Tuning a nanobody against a bacterial toxin

The surface this nanobody covered was centred on the end of a helix, a short loop and the strand that followed, with a cluster of greasy side chains alongside. It belonged to a toxin from an uncultured bacterium, of which the sequence here may be a single domain. All structures and binding outcomes described below were computed, not measured.

Target sequence: MKYLDWDEKKNQKLISERGISFEEIKVAMESGKILDNFDHSNQTHYPGQKIMAVEINGYVYLVPYVEEKKKYFLKTIIPSRKATKKYLRR

Starting nanobody: QVQLVESGGGLVQPGGSLRLSCVDSRSILSGSVMNWYRQAPGKERELVAALTIYDTAEYADSVKGRFTISRDNAKNTVYLQMRDLKPEDTAVYYCNLFNWDTFKLAPWGQGTQVTVSS

Here is the predicted structure of the unmutated complex.
Amino acid sequence: MKYLDWDEKKNQKLISERGISFEEIKVAMESGKILDNFDHSNQTHYPGQKIMAVEINGYVYLVPYVEEKKKYFLKTIIPSRKATKKYLRR
Amino acid sequence: QVQLVESGGGLVQPGGSLRLSCVDSRSILSGSVMNWYRQAPGKERELVAALTIYDTAEYADSVKGRFTISRDNAKNTVYLQMRDLKPEDTAVYYCNLFNWDTFKLAPWGQGTQVTVSS
């Protein structure tokens, strides 16, 4: 089982600017709050990048990530009103 | 394509019981987080019960003490035992499985309808 990893400077920026952390994403995933997992639509500019749709407190976050040899590296956390409507309202 | 198949729904009176099943013969339950979601008409899809990666059960507040999630690895089956059913439990119930070893989410199935009505 590969571990989750991320850039801690990015994590601190997400906390200060968006109020959400990679640790919160990890906890949500461990509790099964994953609604979708798909390839990034732009494989030309983001080869191998995938996106998880993760639910926290009734809101959906898109989490781009890449798979590496020993880990899954989380790139950022994008709060998404569109994804919230798609996955929870539908 | 691998799909989860939910079953066990039906029409039941308030206070009644149902046991939902979710089968995917091609999924490996080991290393997986397994869940039940539900969605009533006009409402948002909500998590009802989860078996976490630590093999502990978590429940939405609205169902605690009435619902029990479990698994049978030999049968590749996840169960939701529902007791003391109420009209507000009326919904389509979906199982969900994420495998941490493959990092794959099983596609959503069609769900099973639970209707609680007198």
């Amino acid at each position: 089982m590969k571990y989750l990893d991320w850039d801690e400077k990015k994590n601190q920026k997400l906390i200060s600017e968006r109020g959400i952390s990679f640790e919160e994403i990890k906890v949500a995933m461990e509790s099964g709050k994953i609604l979708d997992n798909f390839d990034h639509s732009n494989q030309t500019h983001y080869p191998g990048q995938k996106i998880m749709a993760v639910e926290i407190n009734g809101y959906v976050y898109l989490v781009p990530y890449v798979e590496e040899k020993k880990k899954y590296f989380l790139k950022t956390i994008i709060p998404s009103r569109k994804a919230t409507k798609k996955y929870l309202r539908r | 394509q691998v799909q989860l198949v939910e079953s066990g729904g039906g029409l039941v009176q308030p206070g009644g019981s149902l046991r939902l099943s979710c089968v995917d013969s091609r999924s490996i339950l080991s290393g997986s987080v397994m869940n039940w979601y539900r969605q009533a008409p006009g409402k948002e899809r909500e998590l009802v019960a989860a078996l976490t990666i630590y093999d502990t059960a978590e429940y939405a507040d609205s169902v605690k003490g009435r619902f029990t999630i479990s698994r049978d690895n030999a049968k590749n089956t996840v169960y939701l035992q529902m007791r003391d059913l109420k009209p507000e439990d009326t919904a389509v119930y979906y199982c969900n499985l994420f495998n941490w070893d493959t990092f794959k989410l099983a596609p959503w199935g069609q769900g099973t309808q639970v209707t609680v009505s007198s």

Residues are numbered sequentially along each chain, not by an antibody scheme. The binder's CDR1 and CDR2 loops faced the target's Glu30 to Gly32, its CDR3 reached the cluster around Leu4 and Met29, and its framework lay against Lys33, Leu35 and Leu88. Each trial made one substitution in the template, meaning the best design up to that point.

The first trial was Asp101Pro, and where this substitution was made, the binder's predicted affinity fell steeply. Asp101, in CDR3, had only grazed the target's Met1, yet the variant had no reliable binding pose. So faint a contact hardly explains the loss. Proline restricts the backbone and may have distorted the surrounding loop.

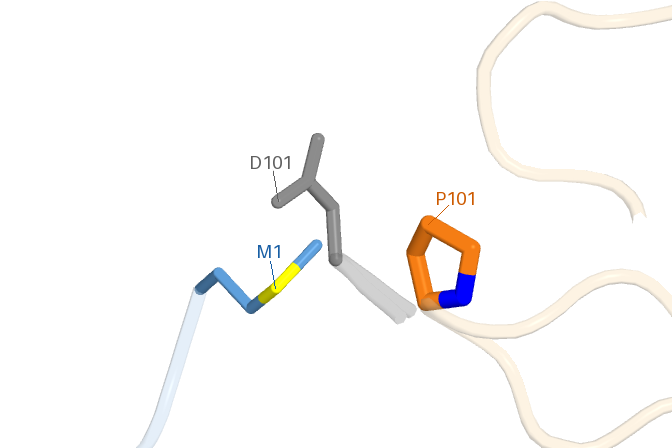
Asp101Pro beside the target's Met1, with the old side chain in gray, the new one in orange and target residues in blue. In every panel, a dashed line is a polar contact in that particular model; only those that persist from model to model count as bonds in the text.

When introduced into CDR2, Tyr54Arg severely impaired predicted binding. The tyrosine had rested against the target's Glu30 and hydrogen-bonded to it, whereas the arginine variant could not be placed with confidence. Arginine might seem a natural partner for glutamate, but a flexible charged chain was apparently no replacement for a flat ring with a hydroxyl.

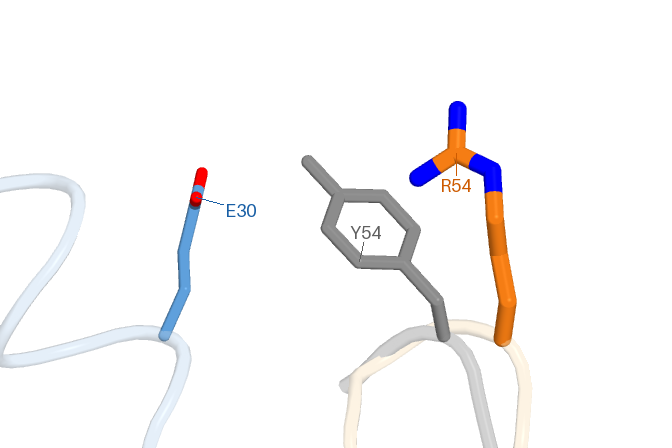
Tyr54Arg near the target's Glu30, with the variant overlaid on the template's pose.

For Phe103Leu, the computed verdict was detrimental. Phe103, in CDR3, had nestled among the target's Leu4, Met29, Met52, Tyr65 and Tyr72, with a backbone hydrogen bond to Asn37. Leucine kept all of this except Leu4. Elsewhere, the binder's Trp100 and Asp101 gained hydrogen bonds to the target's Lys2 and Tyr72, but its Trp108 lost hold of Leu35. The smaller side chain probably filled the pocket less well and let the binder shift.

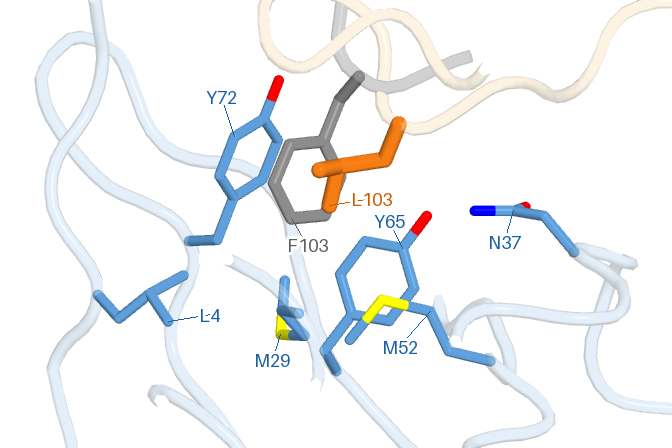
Phe103Leu among the target's Leu4, Met29, Asn37, Met52, Tyr65 and Tyr72.

Phe98Trp left predicted binding about the same. This CDR3 phenylalanine had leaned on the target's Ile34, and the larger tryptophan also reached Met29, Asn37 and Met52. There was evidently room for it, but touching more of the target brought no clear advantage, and the template kept Phe98.

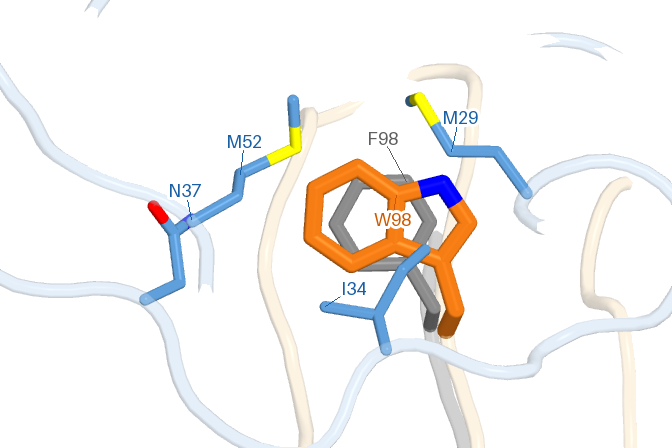
Phe98Trp with the target's Met29, Ile34, Asn37 and Met52.

The binder bearing Asn35Thr was predicted to stick to the target better than the template. Asn35, in CDR1, had sat against the target's Gly32 and hydrogen-bonded to its backbone. Threonine kept the contact but gave up the bond, so the contacts alone do not explain the gain. Its compact, branched shape may have suited the binder's own strand better. Asn35Thr was carried forward.

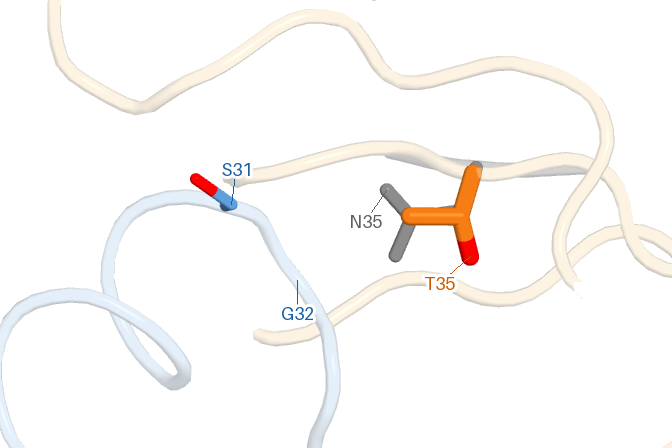
Asn35Thr next to the target's Ser31 and Gly32.

The modelled interaction between the target and the Val33Tyr variant suffered badly. Val33, also in CDR1, had fitted against the target's Glu30, Ser31 and Gly32, where the helix gives way to the loop. With tyrosine, no dependable pose emerged. Glycine has no side chain and lets a partner come very close, so there was probably no space for a large ring.

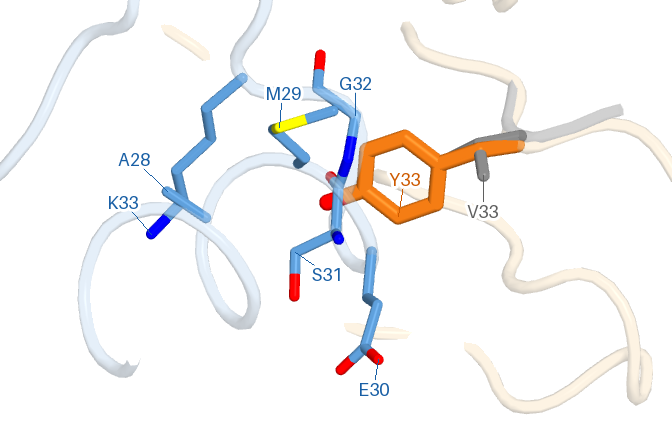
Val33Tyr beside the target's Ala28 to Lys33, with the variant overlaid on the template's pose.

Where Phe103Tyr was made, computed affinity dropped. The tyrosine kept the backbone bond to the target's Asn37 and most of the phenylalanine's neighbours, but lost Met52. Over in CDR2, the binder's Thr52 also came away from the target's Ser31. The only chemical difference was a hydroxyl, which suggests that this pocket had little room for extra length or polarity.

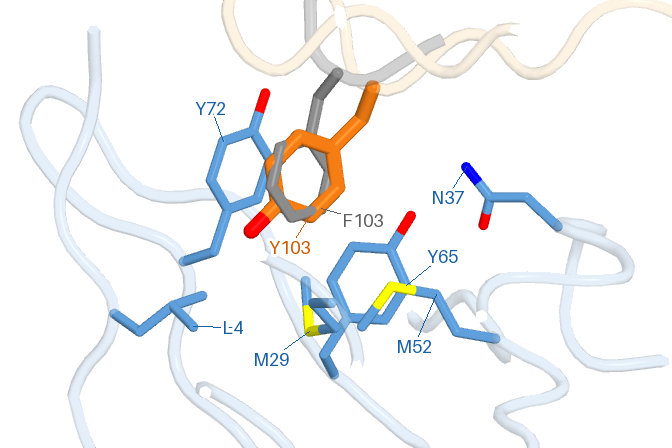
Phe103Tyr among the target's Leu4, Met29, Asn37, Met52, Tyr65 and Tyr72.

Introducing Val33Pro greatly impaired predicted binding. The valine's snug contact with the target's Glu30 to Gly32 gave way to a complex with no trustworthy arrangement. Proline is close to valine in size, so bulk was an unlikely cause. More plausibly, its rigid ring and missing backbone NH upset the shape of CDR1.

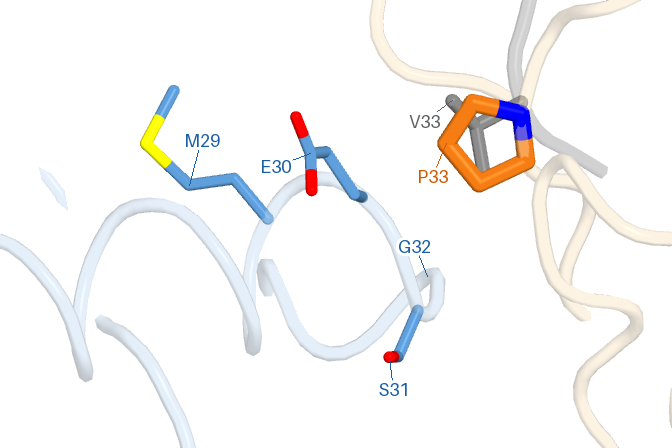
Val33Pro beside the target's Met29, Glu30, Ser31 and Gly32.

The computed verdict on Trp100Arg was strongly detrimental. Trp100, in CDR3, had spread across the target's Met1, Leu4, Met29 and Glu30. Arginine still touched Met1 and Leu4 and added a hydrogen bond to the backbone of Lys2, but it left Met29 and Glu30. One new bond apparently could not make up for losing a broad ring over this mostly nonpolar patch.

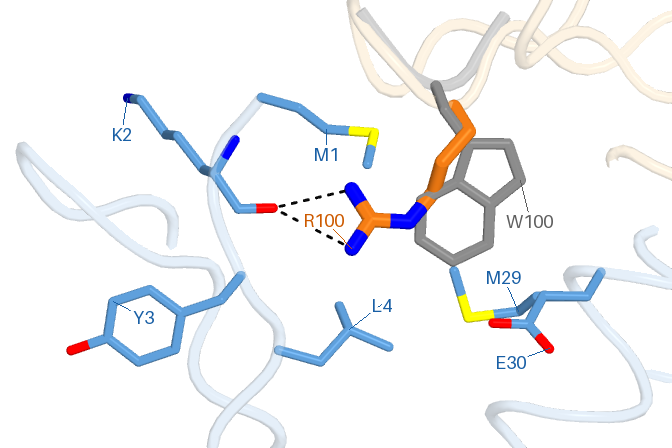
Trp100Arg with the target's Met1 to Leu4, Met29 and Glu30.

Thr102Ser left predicted binding essentially unchanged. Threonine and serine alike barely brushed the target's Tyr72 from this spot in CDR3. The methyl group that separates them seemed to do little at the interface, and the template kept Thr102.

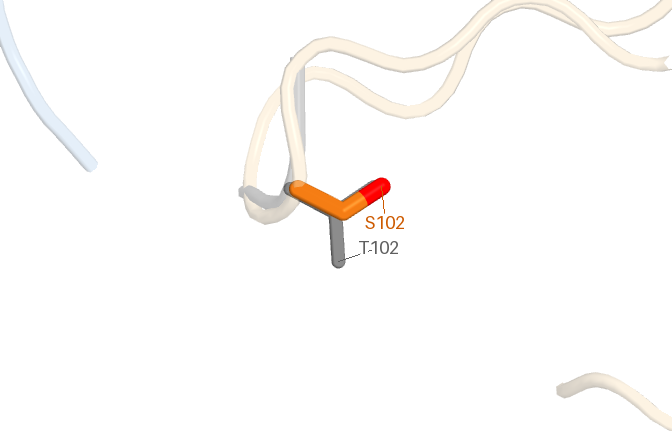
Thr102Ser, with no target residue near enough to be drawn.

The binder bearing Phe103Arg was expected to hold the target far less well than the template. Phenylalanine had filled the pocket lined by the target's Leu4, Met29, Met52, Tyr65 and Tyr72, while the arginine variant found no convincing pose. Burying a charge among such residues is costly, which may be why it fared even worse than leucine or tyrosine.

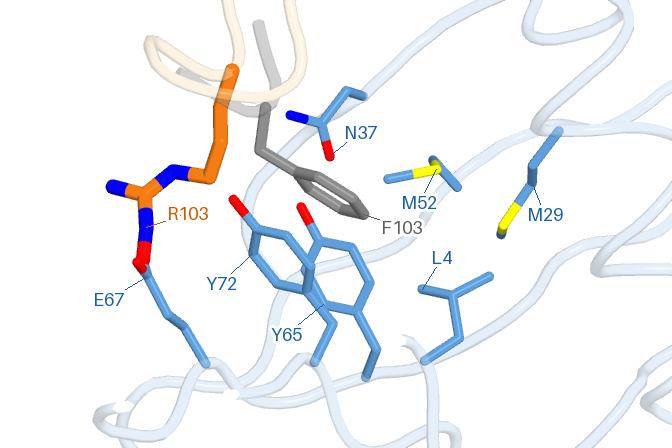
Phe103Arg with the target's Leu4, Met29, Asn37, Met52, Tyr65, Glu67 and Tyr72.

The predicted interaction with the Thr52Tyr variant suffered heavily. The binder's Thr52, in CDR2, had rested on the target's Ser31, and with tyrosine in its place the binding position became uncertain. As at position 33, a large ring probably held apart two surfaces that needed to lie close.

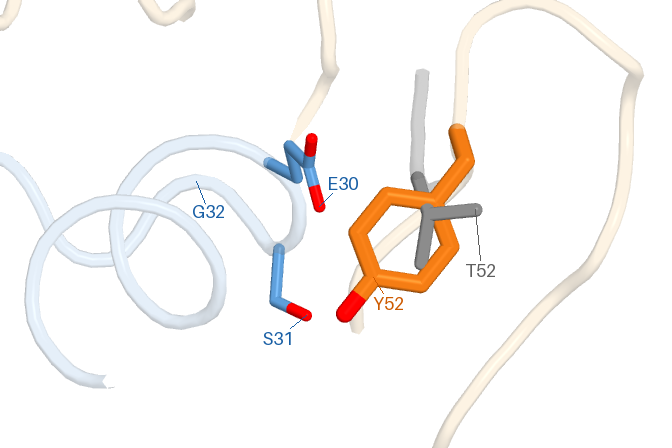
Thr52Tyr near the target's Glu30, Ser31 and Gly32, with the variant overlaid on the template's pose.

Where Trp100Pro was made, modelled affinity plunged. Proline gave up the tryptophan's hold on the target's Met1, Leu4, Met29 and Glu30, and only skimmed Tyr72. The binder's Phe98 picked up Met29, and its Asp101 gained Met1 and a backbone bond to Tyr72, but its Arg45 and Leu105 stopped packing against Leu88 and Leu35. Together with the arginine result, this pointed to a need for a broad aromatic surface here.

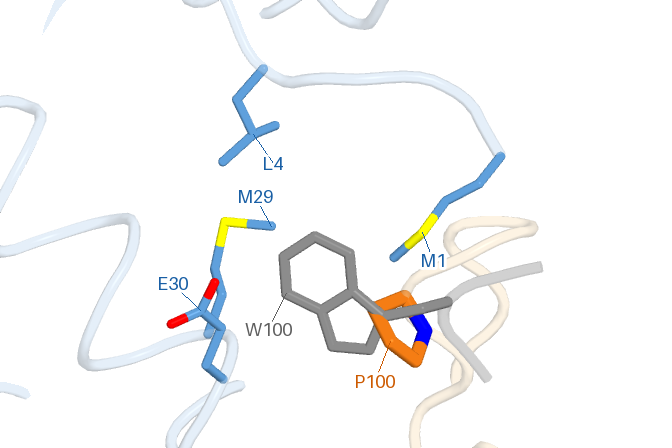
Trp100Pro with the target's Met1, Leu4, Met29 and Glu30.

When introduced into the template, Val33Asp sharply impaired predicted binding. Valine had offered a nonpolar face to the target's Glu30, Ser31 and Gly32, and aspartate yielded no credible pose. Although small, it would have brought a negative charge into a tight space beside Glu30, probably paying for both repulsion and lost contact with water.

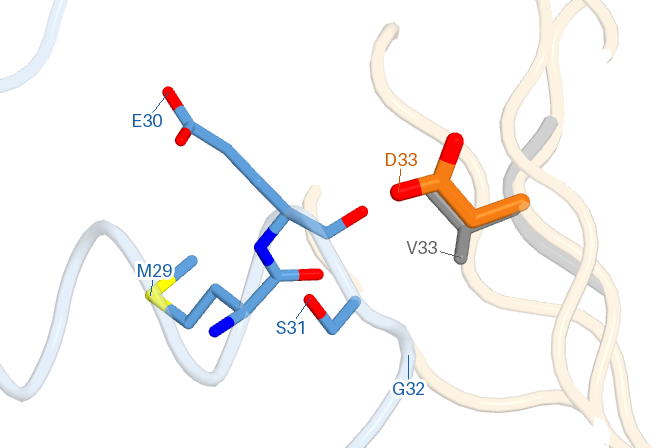
Val33Asp beside the target's Met29 to Gly32, with the variant overlaid on the template's pose.

For Ala50Glu, the computed verdict was very unfavourable. Ala50, in CDR2, had only just reached the target's Ser31, and the glutamate variant could not be positioned reliably. Alanine's small size may have been its contribution, since a faint contact need not mean there is room for a longer, charged side chain.

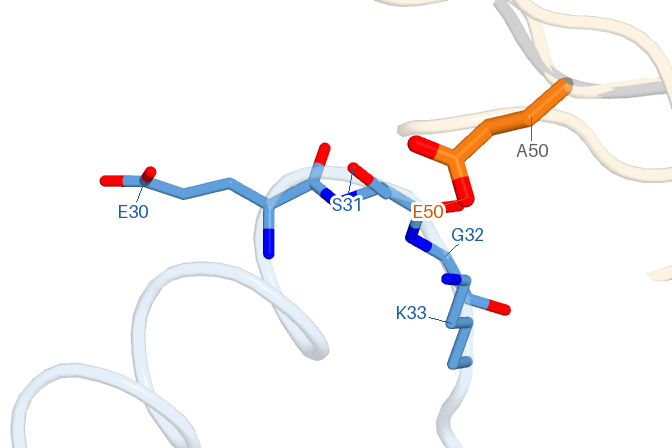
Ala50Glu near the target's Glu30 to Lys33, with the variant overlaid on the template's pose.

Ile53Leu strengthened predicted binding. Both residues at this CDR2 position lay against the target's Glu30 and formed a backbone-to-backbone hydrogen bond with it, so the contacts do not account for the difference. Leucine branches farther from the backbone and may have settled more comfortably. It joined Thr35 in the template.

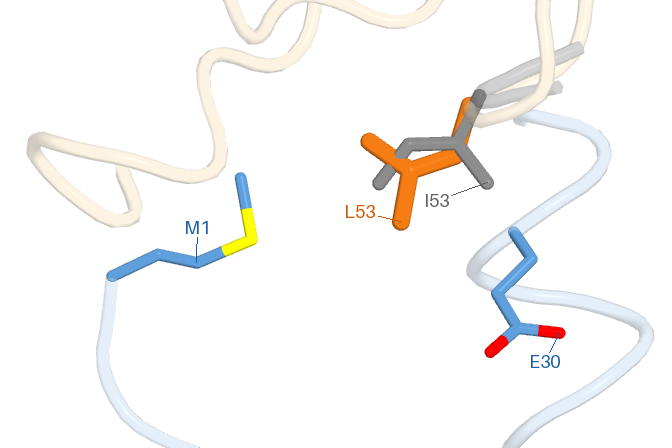
Ile53Leu with the target's Met1 and Glu30.

The binder bearing Val33Thr was predicted to grip the target better than the template. Threonine stayed against the target's Glu30 and Gly32, lost valine's contact with Ser31 and made no new hydrogen bond to the target, leaving the gain without an obvious source. Unlike tyrosine, proline and aspartate, it preserved valine's branched shape and neutrality, and its hydroxyl may have suited these polar surroundings. Val33Thr was kept.

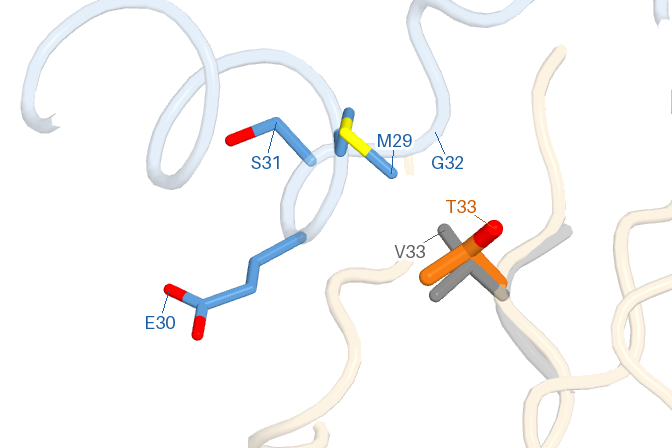
Val33Thr beside the target's Met29, Glu30, Ser31 and Gly32.

The best design overall was therefore Val33Thr + Asn35Thr + Ile53Leu. It had a confidently modelled interface and was predicted to bind far better than the starting nanobody.

Final nanobody: QVQLVESGGGLVQPGGSLRLSCVDSRSILSGSTMTWYRQAPGKERELVAALTLYDTAEYADSVKGRFTISRDNAKNTVYLQMRDLKPEDTAVYYCNLFNWDTFKLAPWGQGTQVTVSS

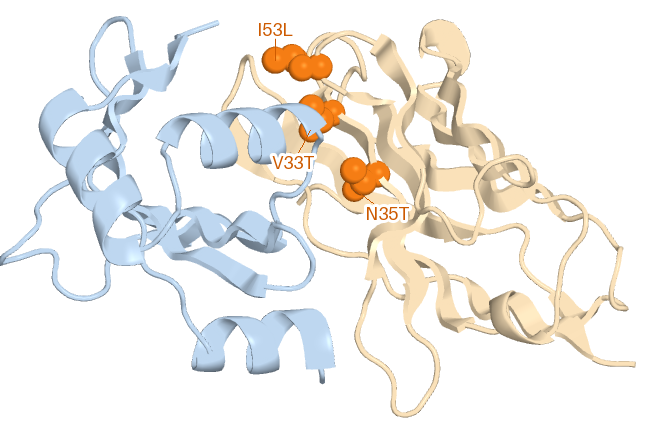
The whole final complex, with the target in pale blue, the binder in pale orange and the side chains that differ from the start as orange spheres.

For this target, the predictions favoured two aromatic anchors in CDR3: Phe103 in the pocket around the target's Met29, Met52, Tyr65 and Tyr72, and Trp100 across its Met1, Leu4, Met29 and Glu30. Position 98 accepted phenylalanine or tryptophan, and position 102 threonine or serine. The binder's Tyr37, Leu105 and Trp108 at the target's Leu35, and its Glu44 and Arg45 near Leu88, completed the modelled interface but were never varied.

Against the target's Glu30 to Gly32, the predictions favoured small, uncharged side chains, namely threonine at binder positions 33, 35 and 52 and alanine at 50, with Leu53 and Tyr54 holding Glu30. They argued against large rings at 33 and 52, acids at 33 and 50, arginine at 54, 100 and 103, and proline at 33, 100 and 101. The predicted gains all came from modest changes facing this close-fitting turn, with the aromatic anchors left intact.